A binder for this bacterial winged helix DNA-binding domain-containing protein has a mixed surface to deal with. Aliphatic and aromatic side chains from several helices form a greasy patch, bordered by charged and hydrogen-bonding groups. The patch needs covering, while any polar group buried along with it needs a partner to replace the water it loses.

Target sequence: MNHPRLALDPVIHSPIRFSITAALAAVDEADFKSVRDAVEISDSVLSKQISTLEEAGYVTVRKIFVGKRPRTYISLTARGRKAWGTHVRALREIAG

Starting design, a 70-residue minibinder: SFLKAMKKMLAAIAKAQAEGLPIDELIQEEGPEYAKAMGISLELIKALMKYYDKNPEALKEAEAELEAEQ

Backbone model:
Amino acid sequence: MNHPRLALDPVIHSPIRFSITAALAAVDEADFKSVRDAVEISDSVLSKQISTLEEAGYVTVRKIFVGKRPRTYISLTARGRKAWGTHVRALREIAG
Amino acid sequence: SFLKAMKKMLAAIAKAQAEGLPIDELIQEEGPEYAKAMGISLELIKALMKYYDKNPEALKEAEAELEAEQ
Repeated sequence: MNHPRLALDPVIHSPIRFSITAALAAVDEADFKSVRDAVEISDSVLSKQISTLEEAGYVTVRKIFVGKRPRTYISLTARGRKAWGTHVRALREIAG
Repeated sequence: SFLKAMKKMLAAIAKAQAEGLPIDELIQEEGPEYAKAMGISLELIKALMKYYDKNPEALKEAEAELEAEQ
């Protein structure tokens, strides 16, 4: 049986993805523009970062329409919240 | 904003390393500001700052990522 690794999650430890994940961990759900403005990155950069988090299973994206305009909402999955907690714990133990 | 505070924190750590300021002193002086700006606990900020202080290559990579994705 392998010992639990204390290594950081490379998906989350990117400073941009760390920022996004931390922001999402503080709420149940946030809209795309709120996350973009909080992190201060472009639409295209945020979309790419969300795709990376989604591929890892850490976020879910909910799209609705208000009239003809799409609204995109982002939240951490249960797996994403657990991964965030594990990453935080590992970071604290590594820092020492 | 969150990322602006992250960039400031990383730069402050790099400057402290160059000037020989101990990381614990930087944390005491600036850590609460970063925690407030980023909306995360001071404990997590301390861990993050100590991590980057101990891992200068990771610090350089993080700064480079933030410059590229502005």

Every structure here, and every gain, loss or lack of change, is a computational estimate rather than a measurement.

The binder starts with its first helix against target residues including Ile16, Phe18 and Val39. Its third helix runs along the target from Trp84 to Ala95, and its fourth covers the target's Ser14 and Pro15. Each trial mutates the incumbent, the best design so far, and is compared with it.

## Trial 1: positions 51 and 62

The binder mutations are tyrosine 51 to phenylalanine and alanine 62 to lysine. Tyr51, in the third helix, nestles among the target's Leu8, His13, Leu91 and Ile94; Ala62, in the fourth, rests on target Pro15. The result is a large predicted loss, and the starting design stays. The variant cannot be placed reliably, so its contacts are unknown. Lysine may be too bulky beside the proline, or the tyrosine hydroxyl may matter.

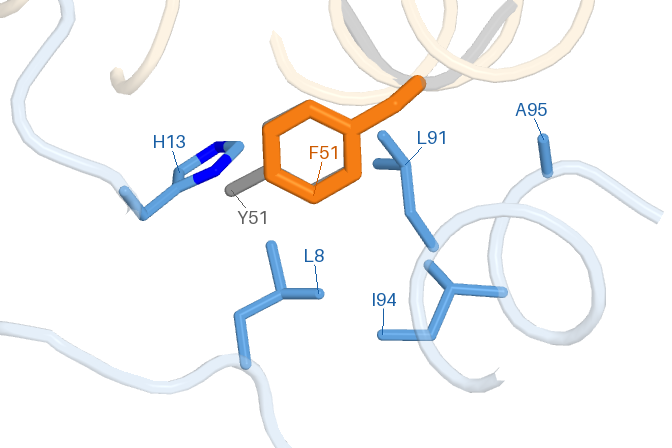
Tyrosine 51 to phenylalanine, overlaid on the earlier pose, with the old side chain gray, the new one orange, and target Leu8, His13, Leu91 and Ile94 blue. In every panel, a dashed line is a polar contact in that particular model; the text follows the consensus of the predictions, so the two can differ.

## Trial 2: positions 37 and 44

Alanine 37 to glutamate alters a second-helix residue with no steady target contact, while leucine 44 to aspartate alters a third-helix residue lying against target Trp84 and Val88. Predicted binding is essentially unchanged, and neither mutation is kept. Asp44 leaves Trp84, still meets Val88 and forms a salt bridge with target Arg92. Binder Ile40 gains target Phe18, and binder Glu69 loses target Val45. The new interactions plausibly offset the lost packing.

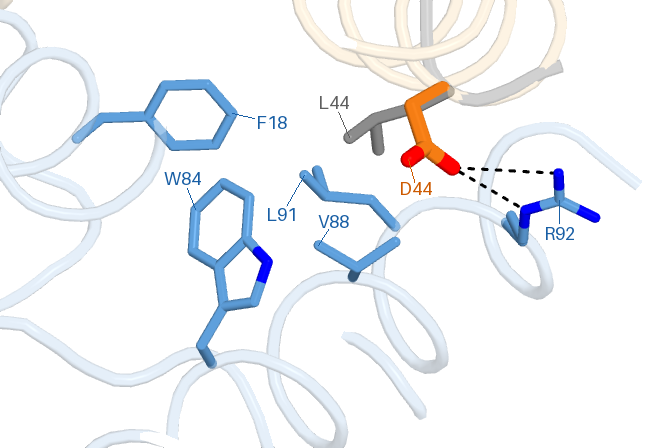
Leucine 44 to aspartate, with target Phe18, Trp84, Val88, Leu91 and Arg92.

## Trial 3: positions 52 and 65

Next come tyrosine 52 to serine and glutamate 65 to asparagine. Tyr52, in the third helix, only grazes target His13, whereas Glu65, in the fourth, hydrogen-bonds to target Ser14 and leans on Pro15. The modelled interface deteriorates sharply. No dependable binding arrangement emerges. Asparagine may be too short for the hydrogen bond, and removing the tyrosine ring could loosen the binder's own fold.

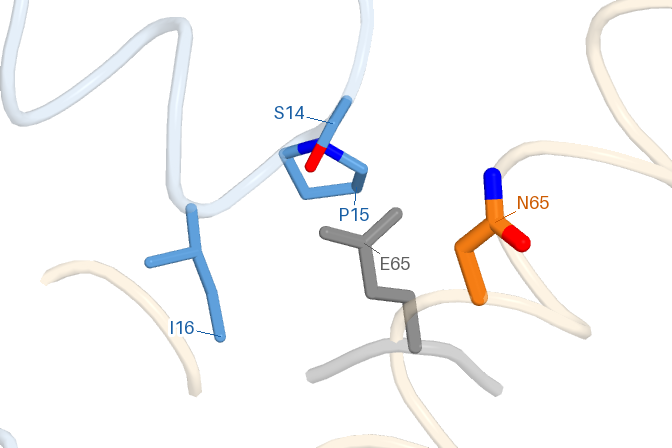
Glutamate 65 to asparagine, beside target Ser14, Pro15 and Ile16.

## Trial 4: positions 43 and 52

Glutamate 43 to aspartate shortens the third-helix acid paired with target Arg92, and tyrosine 52 to threonine replaces the ring near target His13. This variant is predicted to bind more weakly. Its position on the target is uncertain. Aspartate keeps the charge, so suspicion leans toward threonine, a β-branched residue less suited to helices, though the two effects are not separated.

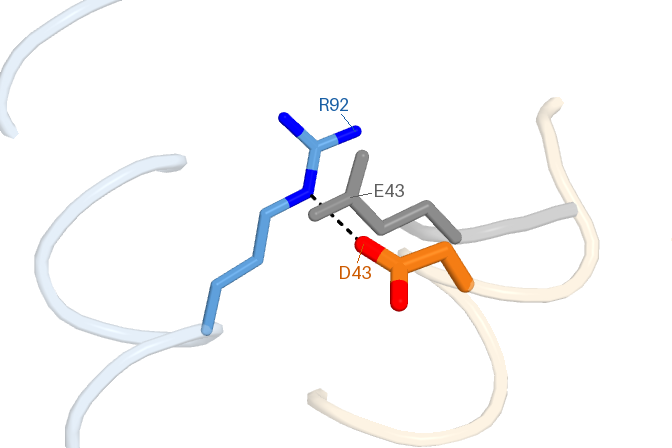
Glutamate 43 to aspartate, with target Arg92.

## Trial 5: positions 65 and 69

This trial combines glutamate 65 to phenylalanine with glutamate 69 to glutamine. Glu65 is the hydrogen-bond partner of target Ser14, and Glu69, in the binder's tail, lies against target Ile16 and Val45. A predicted loss follows. The model settles on no trustworthy pose, but phenylalanine cannot reproduce the bond to serine, which may contribute.

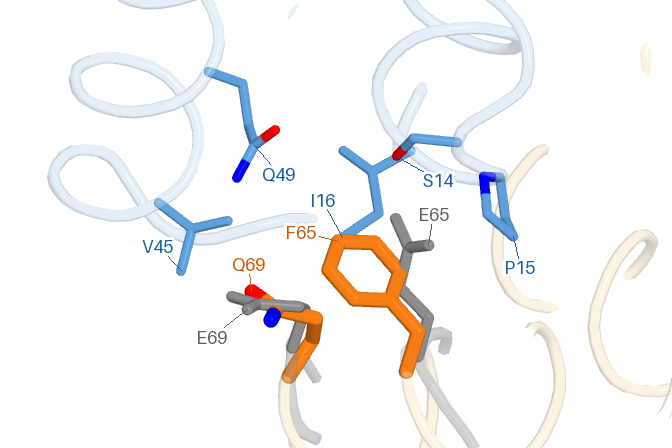
Glutamate 65 to phenylalanine and glutamate 69 to glutamine, near target Ser14, Pro15, Ile16 and Val45.

## Trial 6: positions 47 and 64

The mutations are alanine 47 to glutamate and alanine 64 to lysine. Ala47 sits where the third helix meets target Leu91 and Arg92; Ala64, in the fourth helix, has no lasting target contact. The modelled interface deteriorates. New contacts cannot be assigned with confidence. Although an acid could pair with the arginine, there may be little room for it between the helices.

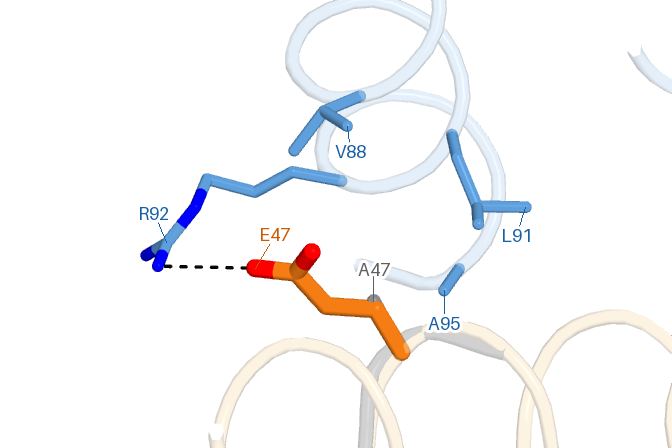
Alanine 47 to glutamate, with target Val88, Leu91, Arg92 and Ala95.

## Trial 7: positions 51 and 52

Tyrosine 51 to lysine and tyrosine 52 to histidine replace both the ring among target Leu8, His13, Leu91 and Ile94 and its more peripheral neighbor. The variant is predicted to bind far more weakly. It has no reliable placement. A flexible, charged lysine is probably a poor substitute for a flat ring in these mostly nonpolar surroundings, though His52 may share the blame.

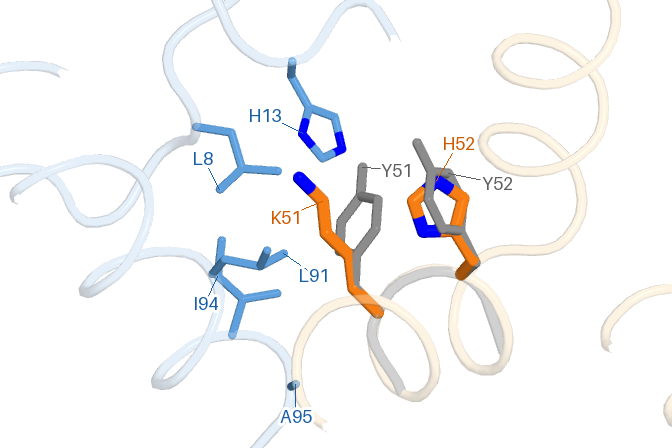
Tyrosine 51 to lysine and tyrosine 52 to histidine, overlaid on the earlier pose, with target Leu8, His13, Leu91 and Ile94.

## Trial 8: positions 48 and 62

Leucine 48 to alanine trims a third-helix side chain spanning target Phe18 and Leu91, while alanine 62 to isoleucine enlarges the one on target Pro15. The predicted loss is large. With the pose in doubt, the explanation is tentative: one mutation may leave a hydrophobic cavity while the other crowds the proline.

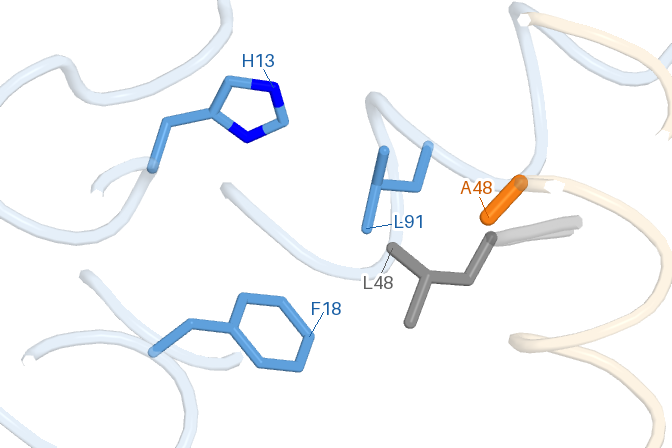
Leucine 48 to alanine, with target His13, Phe18 and Leu91.

## Trial 9: positions 43 and 44

Here the pair is glutamate 43 to tyrosine and leucine 44 to tyrosine. The old residues supply the salt bridge to target Arg92 and the packing against target Trp84 and Val88, respectively. The modelled interface deteriorates badly. No convincing complex results. The charge pairing is necessarily gone, and adjacent bulky rings may not fit against the target helix.

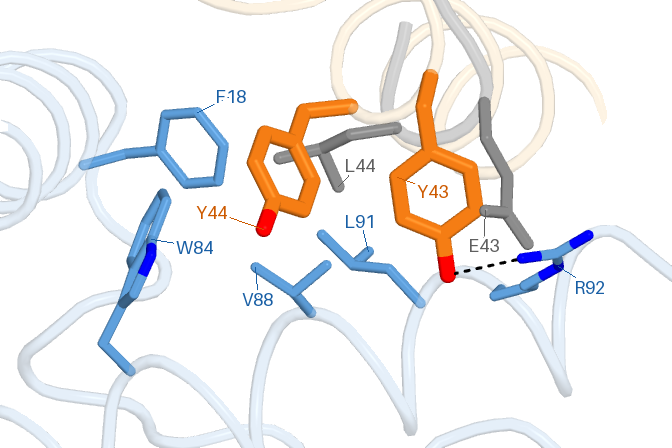
Glutamate 43 to tyrosine and leucine 44 to tyrosine, with target Trp84, Val88 and Arg92.

## Trial 10: positions 51 and 52

Tyrosine 51 to isoleucine and tyrosine 52 to asparagine revisit the rings near target His13, the first of which also meets target Leu8, Leu91 and Ile94. Binding is predicted to be weaker. The geometry is unresolved. Hydrophobicity alone may not replace the aromatic shape at position 51, but the change at 52 confounds that reading.

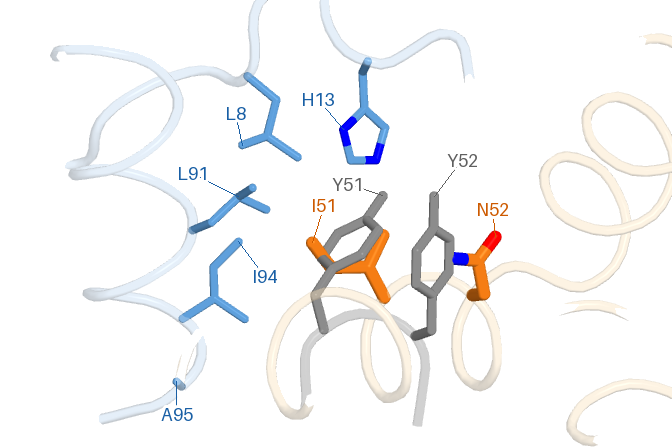
Tyrosine 51 to isoleucine and tyrosine 52 to asparagine, with target Leu8, His13, Leu91 and Ile94.

## Trial 11: positions 48 and 70

Leucine 48 to aspartate comes with glutamine 70 to lysine. Leu48 covers target Phe18 and Leu91, and the terminal Gln70 has no steady partner. This is a predicted loss, so the starting design remains the incumbent. The variant's contacts are too uncertain to read, but the cost of burying a carboxylate against nonpolar side chains is a likely cause.

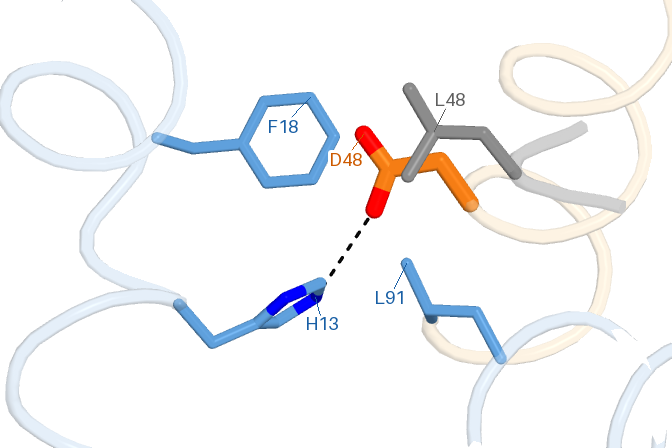
Leucine 48 to aspartate, with target His13, Phe18 and Leu91.

## Trial 12: positions 43 and 58

Glutamate 43 to aspartate returns, now with alanine 58 to aspartate. Glu43 pairs with target Arg92, while Ala58, in the fourth helix, makes no consistent target contact. The variant is predicted to bind more tightly and becomes the incumbent.

Asp43 keeps the salt bridge. Asp58 lies against target Arg5, forms a salt bridge with it and hydrogen-bonds to target His13; binder Glu61 also pairs with Arg5. This new polar anchor probably explains the gain, although neither mutation is tested alone. The preserved bridge also suggests that Thr52 is the problem in trial 4.

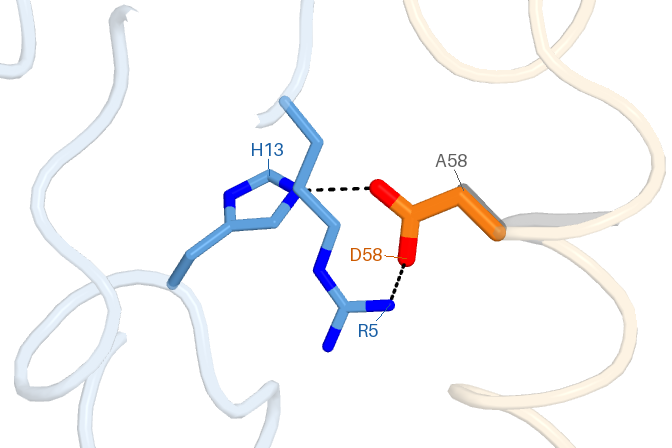
Alanine 58 to aspartate, with target Arg5 and His13.

## Trial 13: positions 51 and 66

Tyrosine 51 to phenylalanine removes the hydroxyl from the ring among target Leu8, His13, Leu91 and Ile94. Leucine 66 to alanine shortens a fourth-helix residue resting on target Pro15. Together they bring a large predicted loss.

Phe51 keeps the same neighbors, but Ala66 has no steady contact. Binder Asp58 loses its bond to target His13, and binder Phe2 leaves target Ala22. Binder Leu3 exchanges packing on target Val39 for a backbone hydrogen bond. Losing the leucine may shift the whole binder, though a role for the hydroxyl cannot be excluded.

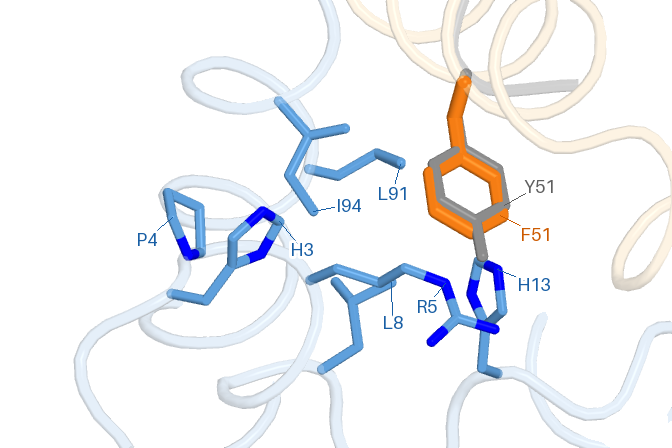
Tyrosine 51 to phenylalanine, with target Arg5, Leu8, His13, Leu91 and Ile94.

## Trial 14: positions 2 and 6

Both mutations fall in the first helix: phenylalanine 2 to glutamine and methionine 6 to phenylalanine. Phe2 touches target Ser19 and Ala22, and Met6 touches target Pro15 and Phe18. The modelled interface improves greatly, and both are carried forward.

Gln2 now meets target Ala38, Phe6 retains Pro15 and Phe18, and binder Ile40 also settles against Phe18. A rigid aromatic face may suit the proline and phenyl rings better than flexible methionine does. Removing the ring at position 2 might make room for it, so the credit stays with the pair.

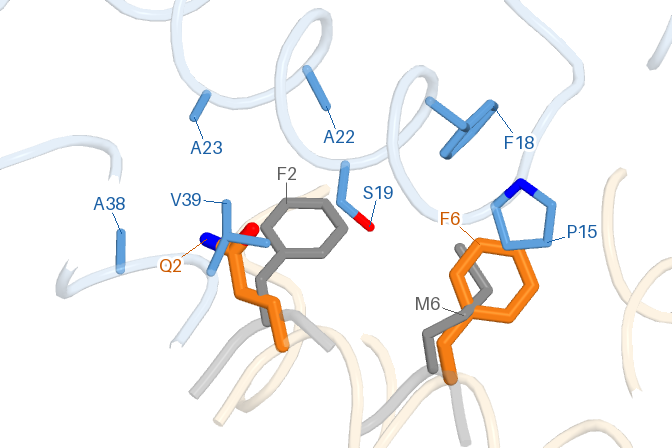
Phenylalanine 2 to glutamine and methionine 6 to phenylalanine, with target Pro15, Phe18, Ser19, Ala22 and Ala38.

## Trial 15: positions 55 and 66

Asparagine 55 to isoleucine changes a loop residue that brushes target His3, Pro4 and Ile94, and leucine 66 to tyrosine changes a partner of target Pro15. Much weaker binding is predicted, and the incumbent stands. The model cannot dock this variant with confidence. Alongside trial 13, the result suggests that position 66 prefers a leucine-sized side chain, although each trial includes another mutation.

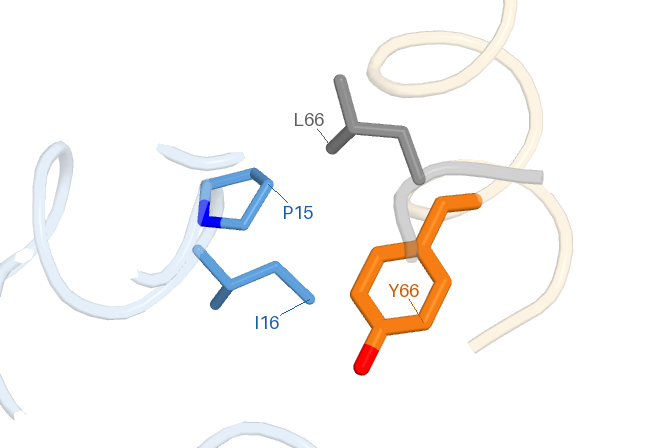
Leucine 66 to tyrosine, beside target Pro15 and Ile16.

## Trial 16: positions 40 and 61

The mutations are isoleucine 40 to leucine and glutamate 61 to tryptophan. Ile40 reaches target Phe18 from a loop, and Glu61 pairs with target Arg5 from the fourth helix. The outcome is a predicted loss. Leu40 only skims target Phe18 and Ala22, while Trp61 lies across target His13, Ser14 and Pro15. The added ring apparently fails to repay the lost salt bridge and looser loop packing.

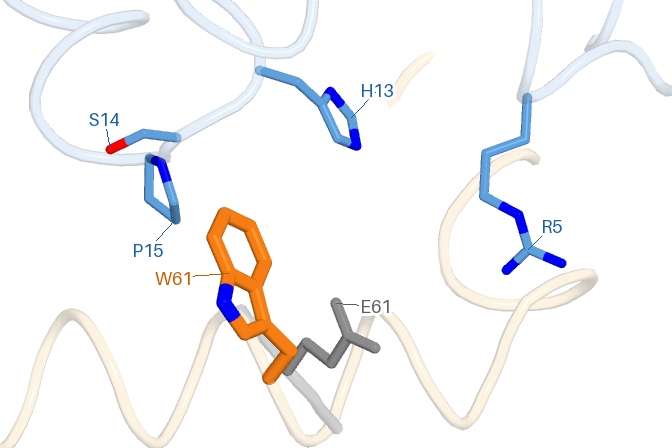
Glutamate 61 to tryptophan, with target Arg5, His13, Ser14 and Pro15.

## Trial 17: positions 2 and 37

Glutamine 2 to methionine is paired with alanine 37 to glycine. Gln2 touches target Ala38, and Ala37 still lacks a steady contact. The result is a predicted gain, and the variant takes over as incumbent.

Met2 spreads over target Ser19, Ala23, Ala38 and Val39, and its backbone hydrogen-bonds to that of Ala38. Binder Glu61 loses its bridge to target Arg5. Flexible, nonpolar methionine plausibly conforms well to these small side chains. Gly37 gains no partner, so contacts do not explain any contribution it makes.

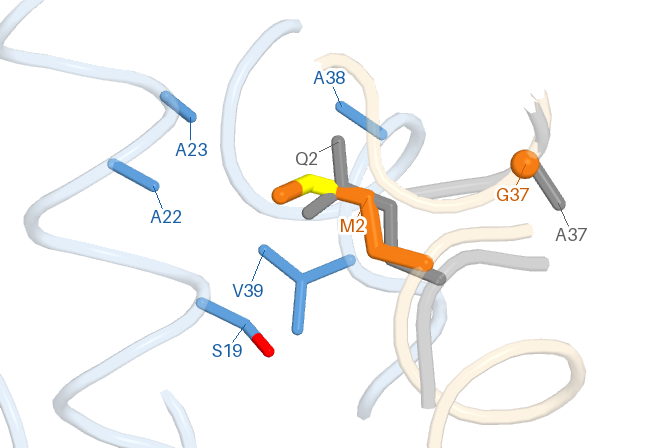
Glutamine 2 to methionine and alanine 37 to glycine, with target Ser19, Ala22, Ala23, Ala38 and Val39.

## What this target wants

The best design overall comes from trial 17 and differs from the start at Met2, Phe6, Gly37, Asp43 and Asp58. It is predicted to bind far more tightly than the starting design, with a confidently modelled interface.

Final sequence: SMLKAFKKMLAAIAKAQAEGLPIDELIQEEGPEYAKGMGISLDLIKALMKYYDKNPEDLKEAEAELEAEQ

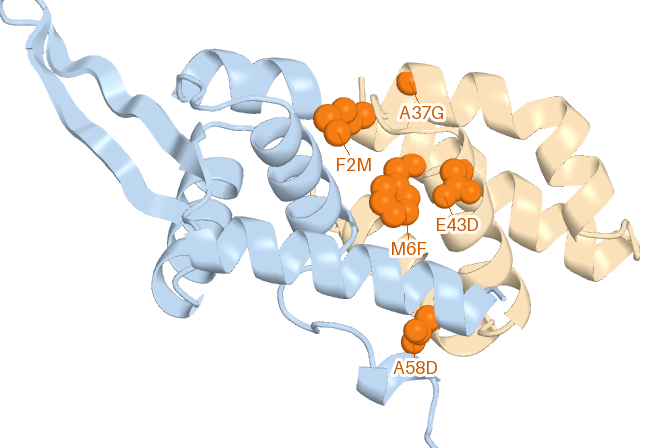
The whole final complex, with the target pale blue, the binder pale orange and side chains that differ from the start as orange spheres.

The predictions favor a closely fitted nonpolar center. Binder Phe6, Met38, Ile40, Leu44 and Leu48 surround target Phe18, while binder Phe6, Ala62 and Leu66 cover target Pro15. They also favor a pliable hydrophobic residue at binder position 2, a small one at 47, and tyrosine at 51 among the target's Leu8, His13, Leu91 and Ile94.

At the rim, the favored side chains complement the target's polar groups: acids at binder positions 43 and 58 for target Arg92 and Arg5, and glutamate at 65 for target Ser14. Binder Ser1 and Lys4 engage target Glu40.

Since the mutations all come in pairs, warnings about single positions are provisional. The predictions argue against enlarging binder Ala47 or Ala62, shrinking or charging Leu48, resizing Leu66, placing rings at both 43 and 44, or replacing Tyr51, Tyr52 or Glu65. New charge appears best tolerated at the edge of the patch, where it has both room and an opposite charge within reach.